# Antibody Fv design against an XRE family transcriptional regulator

The target is an XRE family transcriptional regulator from Bacillota: MISYRPFYETLYKKNITEYALIFKHGIPANTIHRMKHGEAITTKTLDVLCNILDCPVSDIIEFVKSDS

The starting Fv, with VH and VL each numbered sequentially: VH: EVQLLESGGGLVQPGGSLRLSCGASGFNIGNHDISWVRQAPQKGLEWVSGISRGGRRINYADSVKGRFTISRDNSRNTVYLQMNSLRAEDTAIYYCAKAVVPEGGPGIPTSFDPWGQGTLVTVSS VL: DIVMTQSPDSLAVSLGERATINCKSSQSSDPFPFLNWYLAWYQQKPGQPPKVLISWASKRASGVPDRFSGSGSGTDFTLTINSLQAEDVAVYFCQQLLFGVFTFGQGTRLEIK

Backbone model:
Amino acid sequence: MISYRPFYETLYKKNITEYALIFKHGIPANTIHRMKHGEAITTKTLDVLCNILDCPVSDIIEFVKSDS
Amino acid sequence: EVQLLESGGGLVQPGGSLRLSCGASGFNIGNHDISWVRQAPQKGLEWVSGISRGGRRINYADSVKGRFTISRDNSRNTVYLQMNSLRAEDTAIYYCAKAVVPEGGPGIPTSFDPWGQGTLVTVSS
Amino acid sequence: DIVMTQSPDSLAVSLGERATINCKSSQSSDPFPFLNWYLAWYQQKPGQPPKVLISWASKRASGVPDRFSGSGSGTDFTLTINSLQAEDVAVYFCQQLLFGVFTFGQGTRLEIK
């Protein structure tokens, strides 16, 4: 499965809030909601987030082998 | 049937070394984040160290950094804690525990389940 | 960096009554509300390892009786045991996670009055 653990660590390290992503940077609130619930995001969303956060894709997502 | 079993505890003098083992049964330890948590006699819980699946993330509490090393041997289904330069304040029961990553969440560990029964480490002159 | 402070350090509650244990985190969820997602509660009986009761601040673990509930947000979290049973005598710990580092509260000892 795809984990968003790196994304939340990056937000904390860079002192960037989800509020700022939505209201300053224009990320759809539904995108943030999907990430919180482990739902899919697009590679276009990854491009946008990497540009906003000035980071590689590995600072947004990681693959985690699940038990099922 | 999913179980963790610690071993390797004992009595050691200050400055000595011990290696703890955490063996898994009923699941593949390499697919999970594993942590060591200790509890001094009549004290609370202190997280000591953790290793992620795949071994990419290794973290230590400041109190043990530079003295303890966590490692994994997937062929033996085991996680190890190498403890060097032991001090009296390292005296505790040492538990290993498997991190839980809930479904329907962002894929982040939130708790520990199961825990092993613990192994006692005593550092005394 | 996170310090988890529980209150009270101990309490005695009569069988069938409500027990309430509080946990305060030194890290506010403002501006990072996702930090509250990783609050967990554990029960530890004498001679046993800890057992998870609640994760995600309020979600009961499998097999945990309905009398256990968790609530709270921000810095303040609560474990409530409705209708206390004799088997609930234990020490209770809260826990939070940041950057792969877990921090536990000092524990609260619960006894039958």

All structures and outcomes here come from computational prediction, and none has been measured in an experiment.

## VH Pro109Leu and VL Phe32Leu

What happens when leucine replaces both VH Pro109 in CDR-H3 and VL Phe32 in CDR-L1?

Predicted affinity decreases sharply, so the starting design remains the running best. Originally, the proline rests against target Arg5, and the phenylalanine against target Tyr12, Asn15 and Thr17. The new complex cannot be modelled reliably, and neither replacement can be blamed individually.

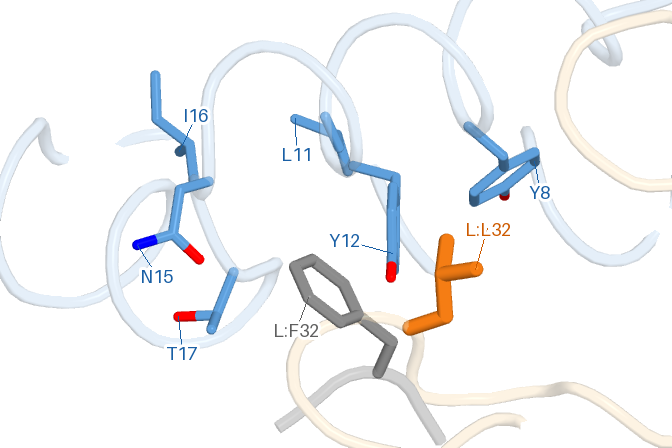
VL Phe32Leu, with the old side chain gray, the new one orange, and target residues including Tyr12, Asn15 and Thr17 blue. Only one of the repeated predictions is pictured each time, with dashes for its possible hydrogen bonds; the text counts only contacts that most of the models share.

## VH Gly107Asn

How does the starting design respond to VH Gly107Asn in CDR-H3?

The replacement is predicted to impair binding and is dropped. The glycine backbone hydrogen-bonds to target Ser3. A side chain may be awkward at this point in the loop, but the new design's placement is too uncertain to show why.

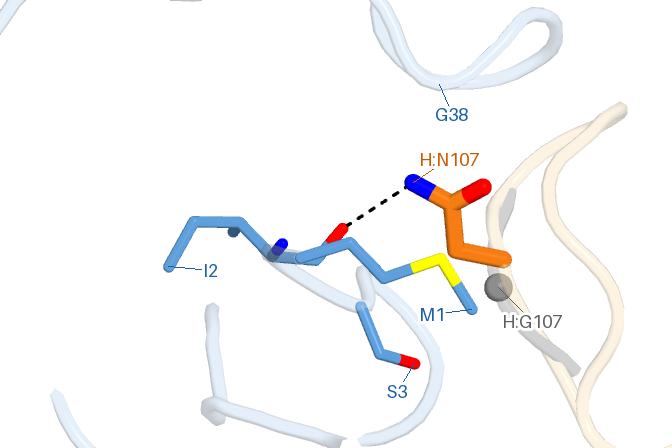
VH Gly107Asn with target Met1, Ile2, Ser3 and Gly38.

## VL Tyr38Leu

What does the framework replacement VL Tyr38Leu do?

Computed binding goes up greatly, making this design the running best. Neither residue touches the target consistently. Elsewhere, VH Arg53 gains a hydrogen bond to target Ser3, while also approaching the like charge of target Arg5. The smaller side chain may let the binding loops settle differently, although the contacts do not establish this.

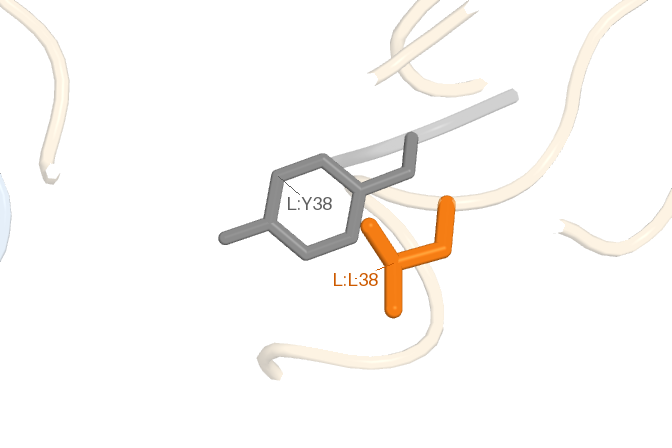
VL Tyr38Leu, with no target residue near enough to draw.

## VH Val101Pro and VH Pro109Gly

How does the running best fare with VH Val101Pro and VH Pro109Gly, both in CDR-H3?

The pair is predicted to be strongly deleterious and is discarded. VH Val101 has no lasting target contact, and proline there only grazes target Met1. Glycine at VH 109 gives up the packing on target Arg5. VH Pro106 gains packing on target Tyr4, but VH Arg53 loses its bond to target Ser3, and VL Phe99 leaves target Tyr8. Both replacements alter backbone flexibility, so either could disturb the loop.

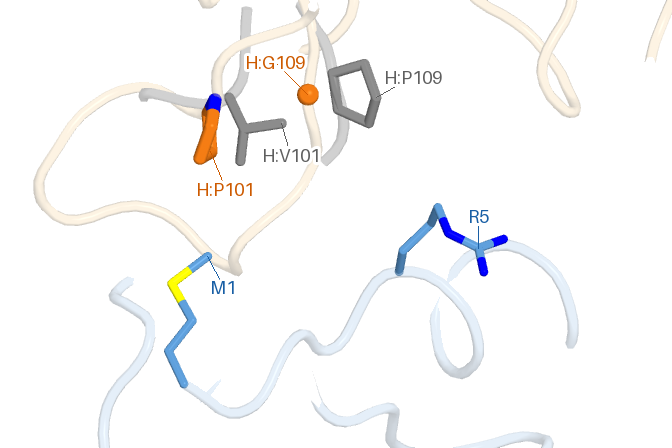
VH Val101Pro and VH Pro109Gly with target Met1 and Arg5.

## VH Gly55Ser and VL Leu97Asn

What follows from combining VH Gly55Ser in CDR-H2 with VL Leu97Asn in CDR-L3?

Predicted affinity increases, and both replacements join VL Tyr38Leu in the running best. Neither position engages the target steadily, before or after. The backbone of VH Asn28 gains a hydrogen bond to target Asp67, while VL Phe34 loses contact with target Leu11. The benefit appears indirect and cannot be assigned to either replacement alone.

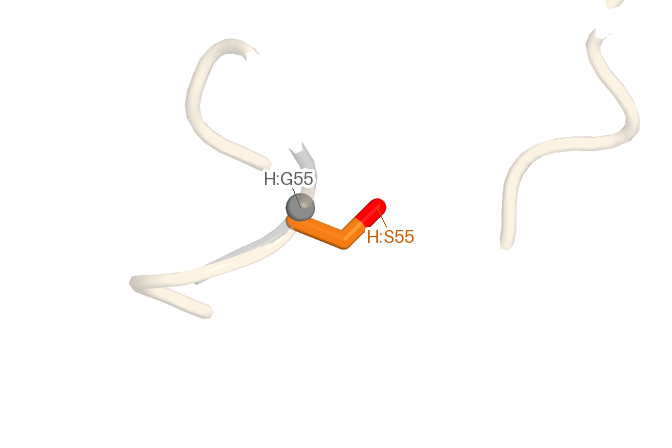
VH Gly55Ser, with no target residue within drawing range.

## VL Ala57Val

Does VL Ala57Val in CDR-L2 change the prediction?

It is predicted to be neutral and is not kept. Neither side chain makes a stable target contact. VL Phe34 gains packing on target Leu11 and Tyr12, while VH Arg56 loses its hydrogen bond to the backbone of target Ser58. These shifts may offset each other.

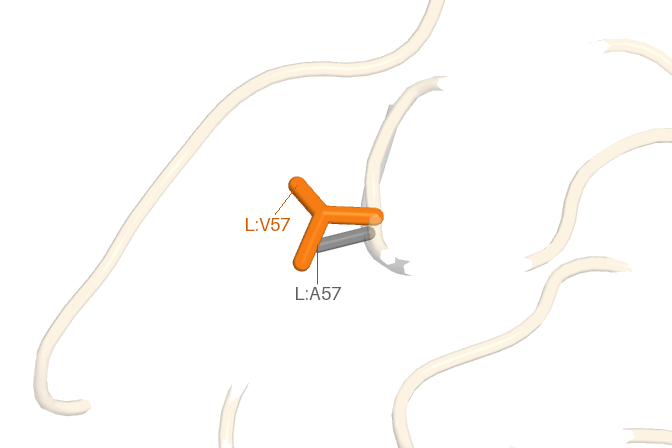
VL Ala57Val, with no target residue close enough to show.

## VH Pro106Phe

What is the effect of an aromatic ring in CDR-H3, introduced by VH Pro106Phe?

Computed binding drops steeply, so proline stays. Both residues lie against target Tyr8 and Lys36, but phenylalanine loses the main-chain hydrogen bond with target Tyr4. The neighbouring bond between VH Gly105 and target Gly38 also disappears, as do contacts from VH Asn28 and Asn31, although VL Phe32 gains target Leu11. Proline's constrained ring probably holds the loop in a shape suited to backbone pairing.

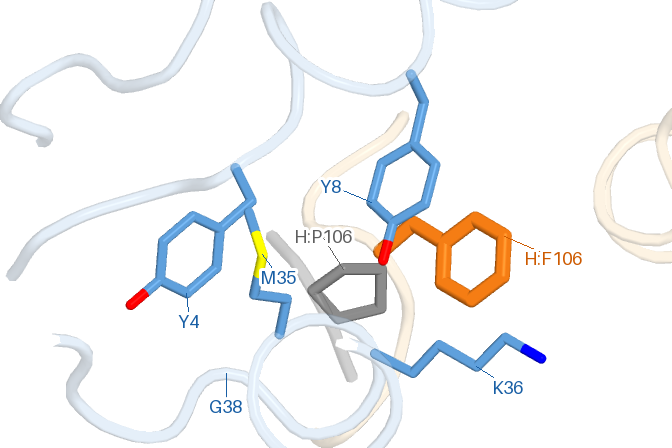
VH Pro106Phe with target Tyr4, Tyr8, Met35, Lys36 and Gly38.

## VH Gly105Ile

How does the adjacent CDR-H3 replacement, VH Gly105Ile, turn out?

It is predicted to impair binding severely and is rejected. Glycine forms a backbone-to-backbone hydrogen bond with target Gly38, whereas isoleucine merely brushes target Lys36 and Gly38. New contacts from VH Pro106 to target Ser3, Tyr4 and Arg5 do not compensate. The branched side chain likely forces the loop to sit differently.

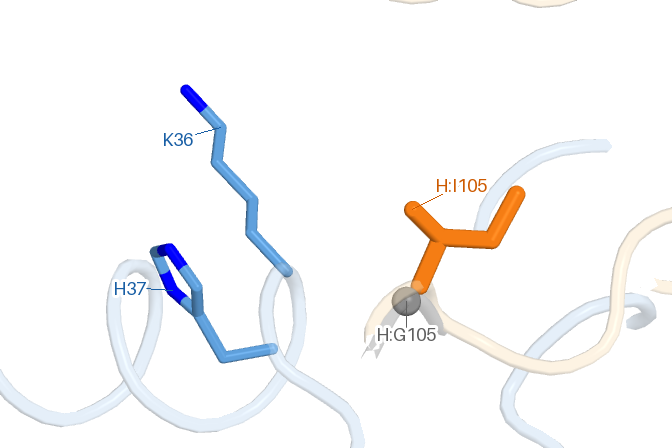
VH Gly105Ile with target Lys36 and His37.

## VH Gly54Asp and VL Ala57Val

What if VH Gly54Asp in CDR-H2 accompanies VL Ala57Val?

Predicted affinity is essentially unchanged, and neither is carried forward. Where glycine has no regular contact, aspartate puts a negative charge near target Glu62, and VL 57 still has no steady partner. Hydrogen bonds from VH Asn28, VH Arg56 and VL Gln27 to the target are lost. The contacts do not explain why these seemingly unfavorable changes cost so little.

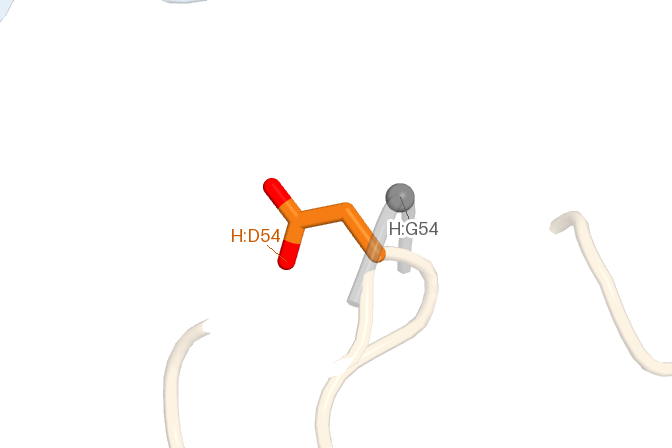
VH Gly54Asp, with no target residue near enough to appear.

## VH Gly105Leu and VL Phe34Leu

What comes of pairing VH Gly105Leu in CDR-H3 with VL Phe34Leu in CDR-L1?

Predicted affinity decreases greatly, and the running best stands. Leucine at VL 34 still packs against target Tyr8, but leucine at VH 105 loses the backbone bond with target Gly38. VH Pro106 gains a bond to target Ser3, while VH Asn28, Asn31 and Arg56 each lose a contact. The isoleucine result makes VH 105 the likelier cause, though this design does not isolate it.

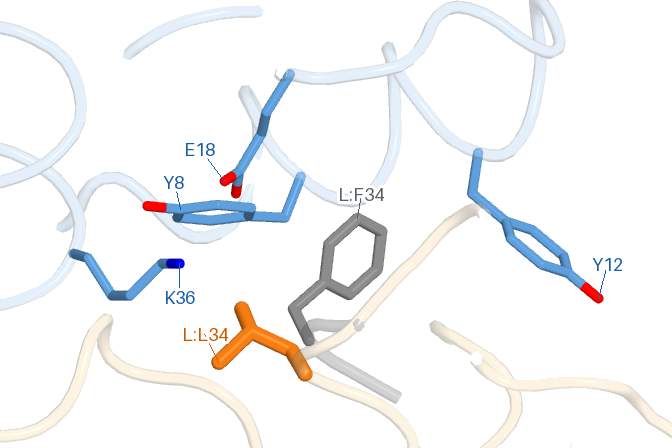
VL Phe34Leu with target Tyr8, Tyr12, Glu18 and Lys36.

## VH Ile108Ser

How does a small polar side chain, from VH Ile108Ser, perform in CDR-H3?

The replacement is predicted to be deleterious and is left behind. Isoleucine spans target Arg5 and Tyr8, while serine reaches only the arginine. VH Arg56 also loses its bond to target Ser58. Nonpolar bulk seems useful here for covering the tyrosine ring.

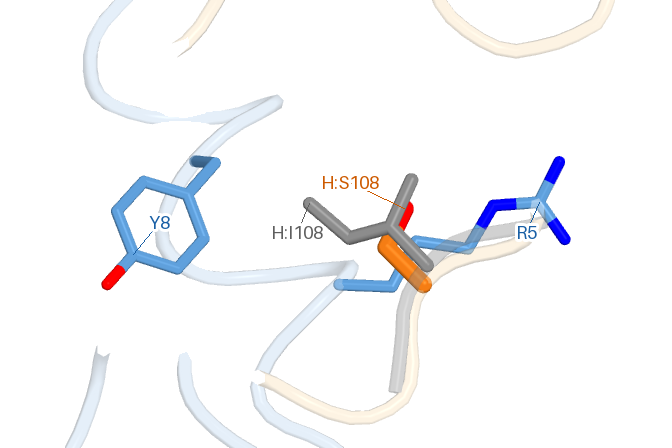
VH Ile108Ser with target Arg5 and Tyr8.

## VH Gly107Asn in a different background

What does VH Gly107Asn do alongside VL Tyr38Leu, VH Gly55Ser and VL Leu97Asn?

Computed binding goes down again, so glycine is retained. Asparagine preserves the backbone bond to target Ser3 and adds packing on target Met1 and Ser3, while VL Phe34 gains target Leu11 and Tyr12. However, VH Asn28 and Arg56 lose hydrogen bonds to target Asp67 and Ser58, respectively. Glycine's small size or backbone freedom may matter more than the added packing.

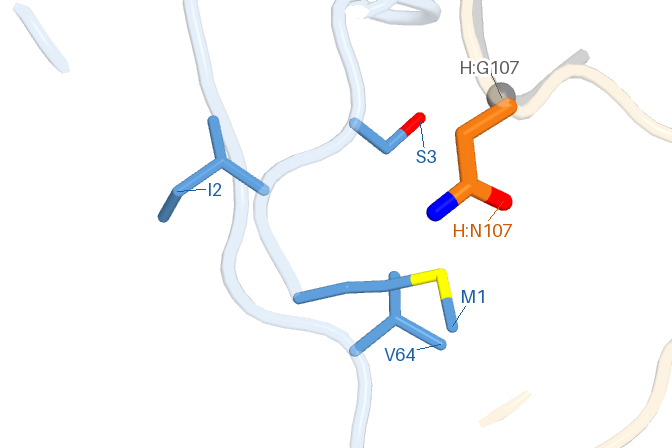
VH Gly107Asn with target Met1, Ile2, Ser3 and Val64.

## VL Phe34Trp

What results from enlarging a CDR-L1 ring through VL Phe34Trp?

Computed binding stays about level, and the replacement is not adopted. Phenylalanine touches target Tyr8, and tryptophan extends that contact to target Tyr12 and Glu18. VH Asn28 and Arg56 again lose their hydrogen bonds, which may cancel any benefit from the broader ring.

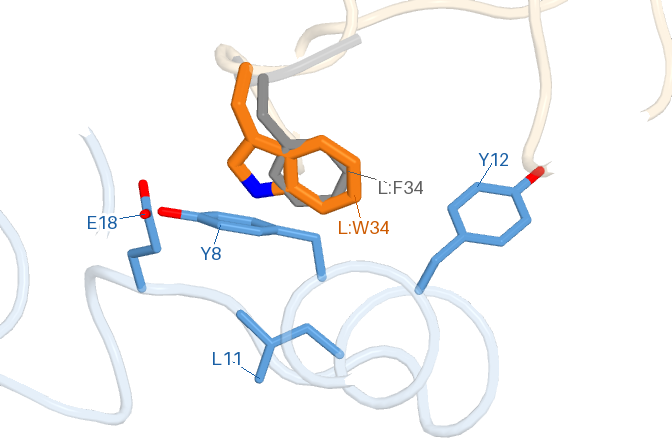
VL Phe34Trp with target Tyr8, Leu11, Tyr12 and Glu18.

## VH Arg57Gln

What happens when VH Arg57Gln removes a positive charge from CDR-H2?

The replacement is predicted to be neutral, so arginine remains. Arginine forms salt bridges with target Glu9 and Glu62 but lies against the positively charged target Arg5. Glutamine instead hydrogen-bonds to target Arg5 and Glu9, and VH Arg56 loses its salt bridge with target Glu62. The new bonds and reduced repulsion plausibly balance the lost attraction.

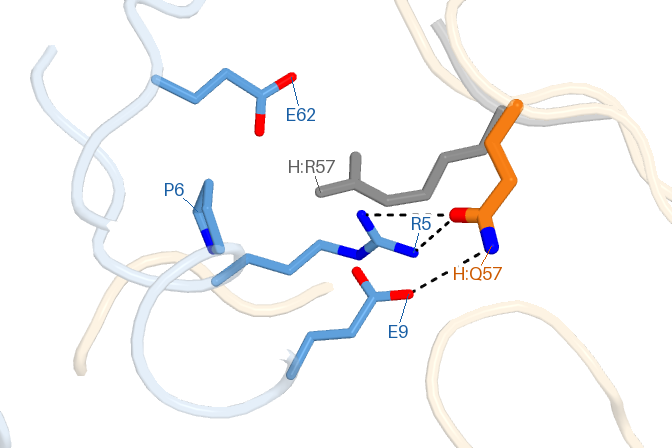
VH Arg57Gln with target Arg5, Pro6, Glu9 and Glu62.

## VL Phe99Ile

How does an aromatic-to-aliphatic replacement in CDR-L3, VL Phe99Ile, affect the design?

Predicted affinity holds roughly steady, leaving the running best unchanged. Isoleucine keeps phenylalanine's contacts with target Glu9 and Tyr12 but misses target Tyr8, and VH Asn28 loses its bond to target Asp67. A nonpolar side chain without a ring appears sufficient here.

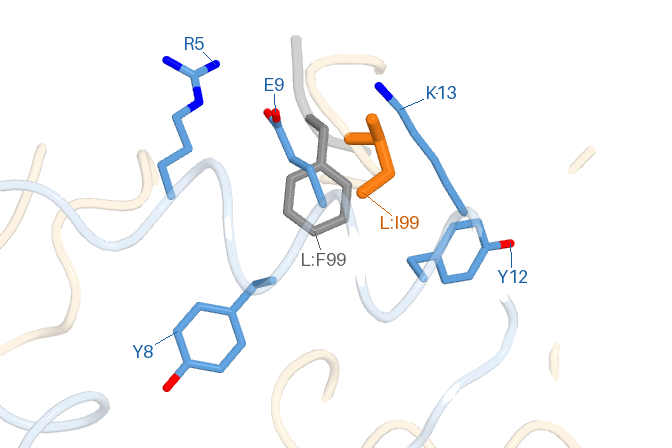
VL Phe99Ile with target Arg5, Tyr8, Glu9, Tyr12 and Lys13.

## The overall best design

The best design carries VH Gly55Ser, VL Tyr38Leu and VL Leu97Asn: VH: EVQLLESGGGLVQPGGSLRLSCGASGFNIGNHDISWVRQAPQKGLEWVSGISRGSRRINYADSVKGRFTISRDNSRNTVYLQMNSLRAEDTAIYYCAKAVVPEGGPGIPTSFDPWGQGTLVTVSS VL: DIVMTQSPDSLAVSLGERATINCKSSQSSDPFPFLNWLLAWYQQKPGQPPKVLISWASKRASGVPDRFSGSGSGTDFTLTINSLQAEDVAVYFCQQNLFGVFTFGQGTRLEIK

Its predicted binding is far better than that of the starting design, and its interface is modelled with moderate confidence.

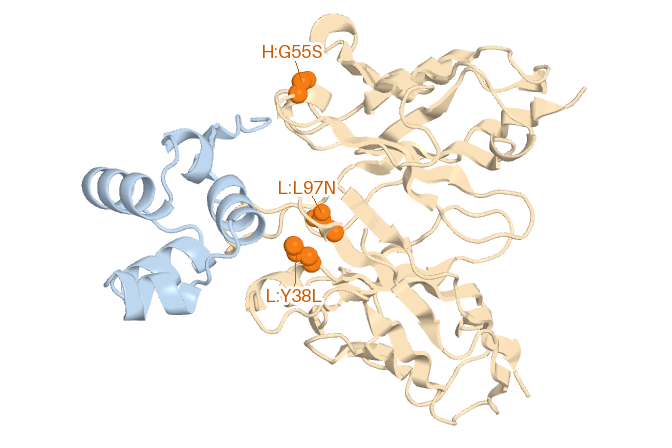
The whole complex, with the target pale blue, the binder pale orange, and side chains that differ from the start as orange spheres.

## What this target wants from a binder

The predictions favor an intact CDR-H3 segment from VH 105 to 109. VH Gly105, Pro106 and Gly107 make backbone hydrogen bonds to target Gly38, Tyr4 and Ser3, respectively. VH Ile108 supplies nonpolar bulk against target Arg5 and Tyr8. VH Pro109 also meets target Arg5, though its importance is inferred only from paired replacements.

Around this core, the models place hydrophobic VL residues 32, 34, 37, 98 and 99 over the patch containing target Tyr8 and Tyr12, with tryptophan tolerated at VL 34 and isoleucine at VL 99. On the polar side, VH Asp33 pairs with target Arg5, and VH Asn28, Asn31 and His32 hydrogen-bond to target Asp67. VH Arg53, Arg56 and Arg57 face the acidic group of target Glu9, Asp59 and Glu62, although glutamine serves about equally at VH 57.

The predictions argue against enlarging VH Gly105 or Gly107, exchanging VH Pro106 for phenylalanine, or shrinking VH Ile108 to serine. They favor leucine at VL 38 and the combination of VH Ser55 with VL Asn97, all at positions without steady target contact, which may help by supporting the contacting loops.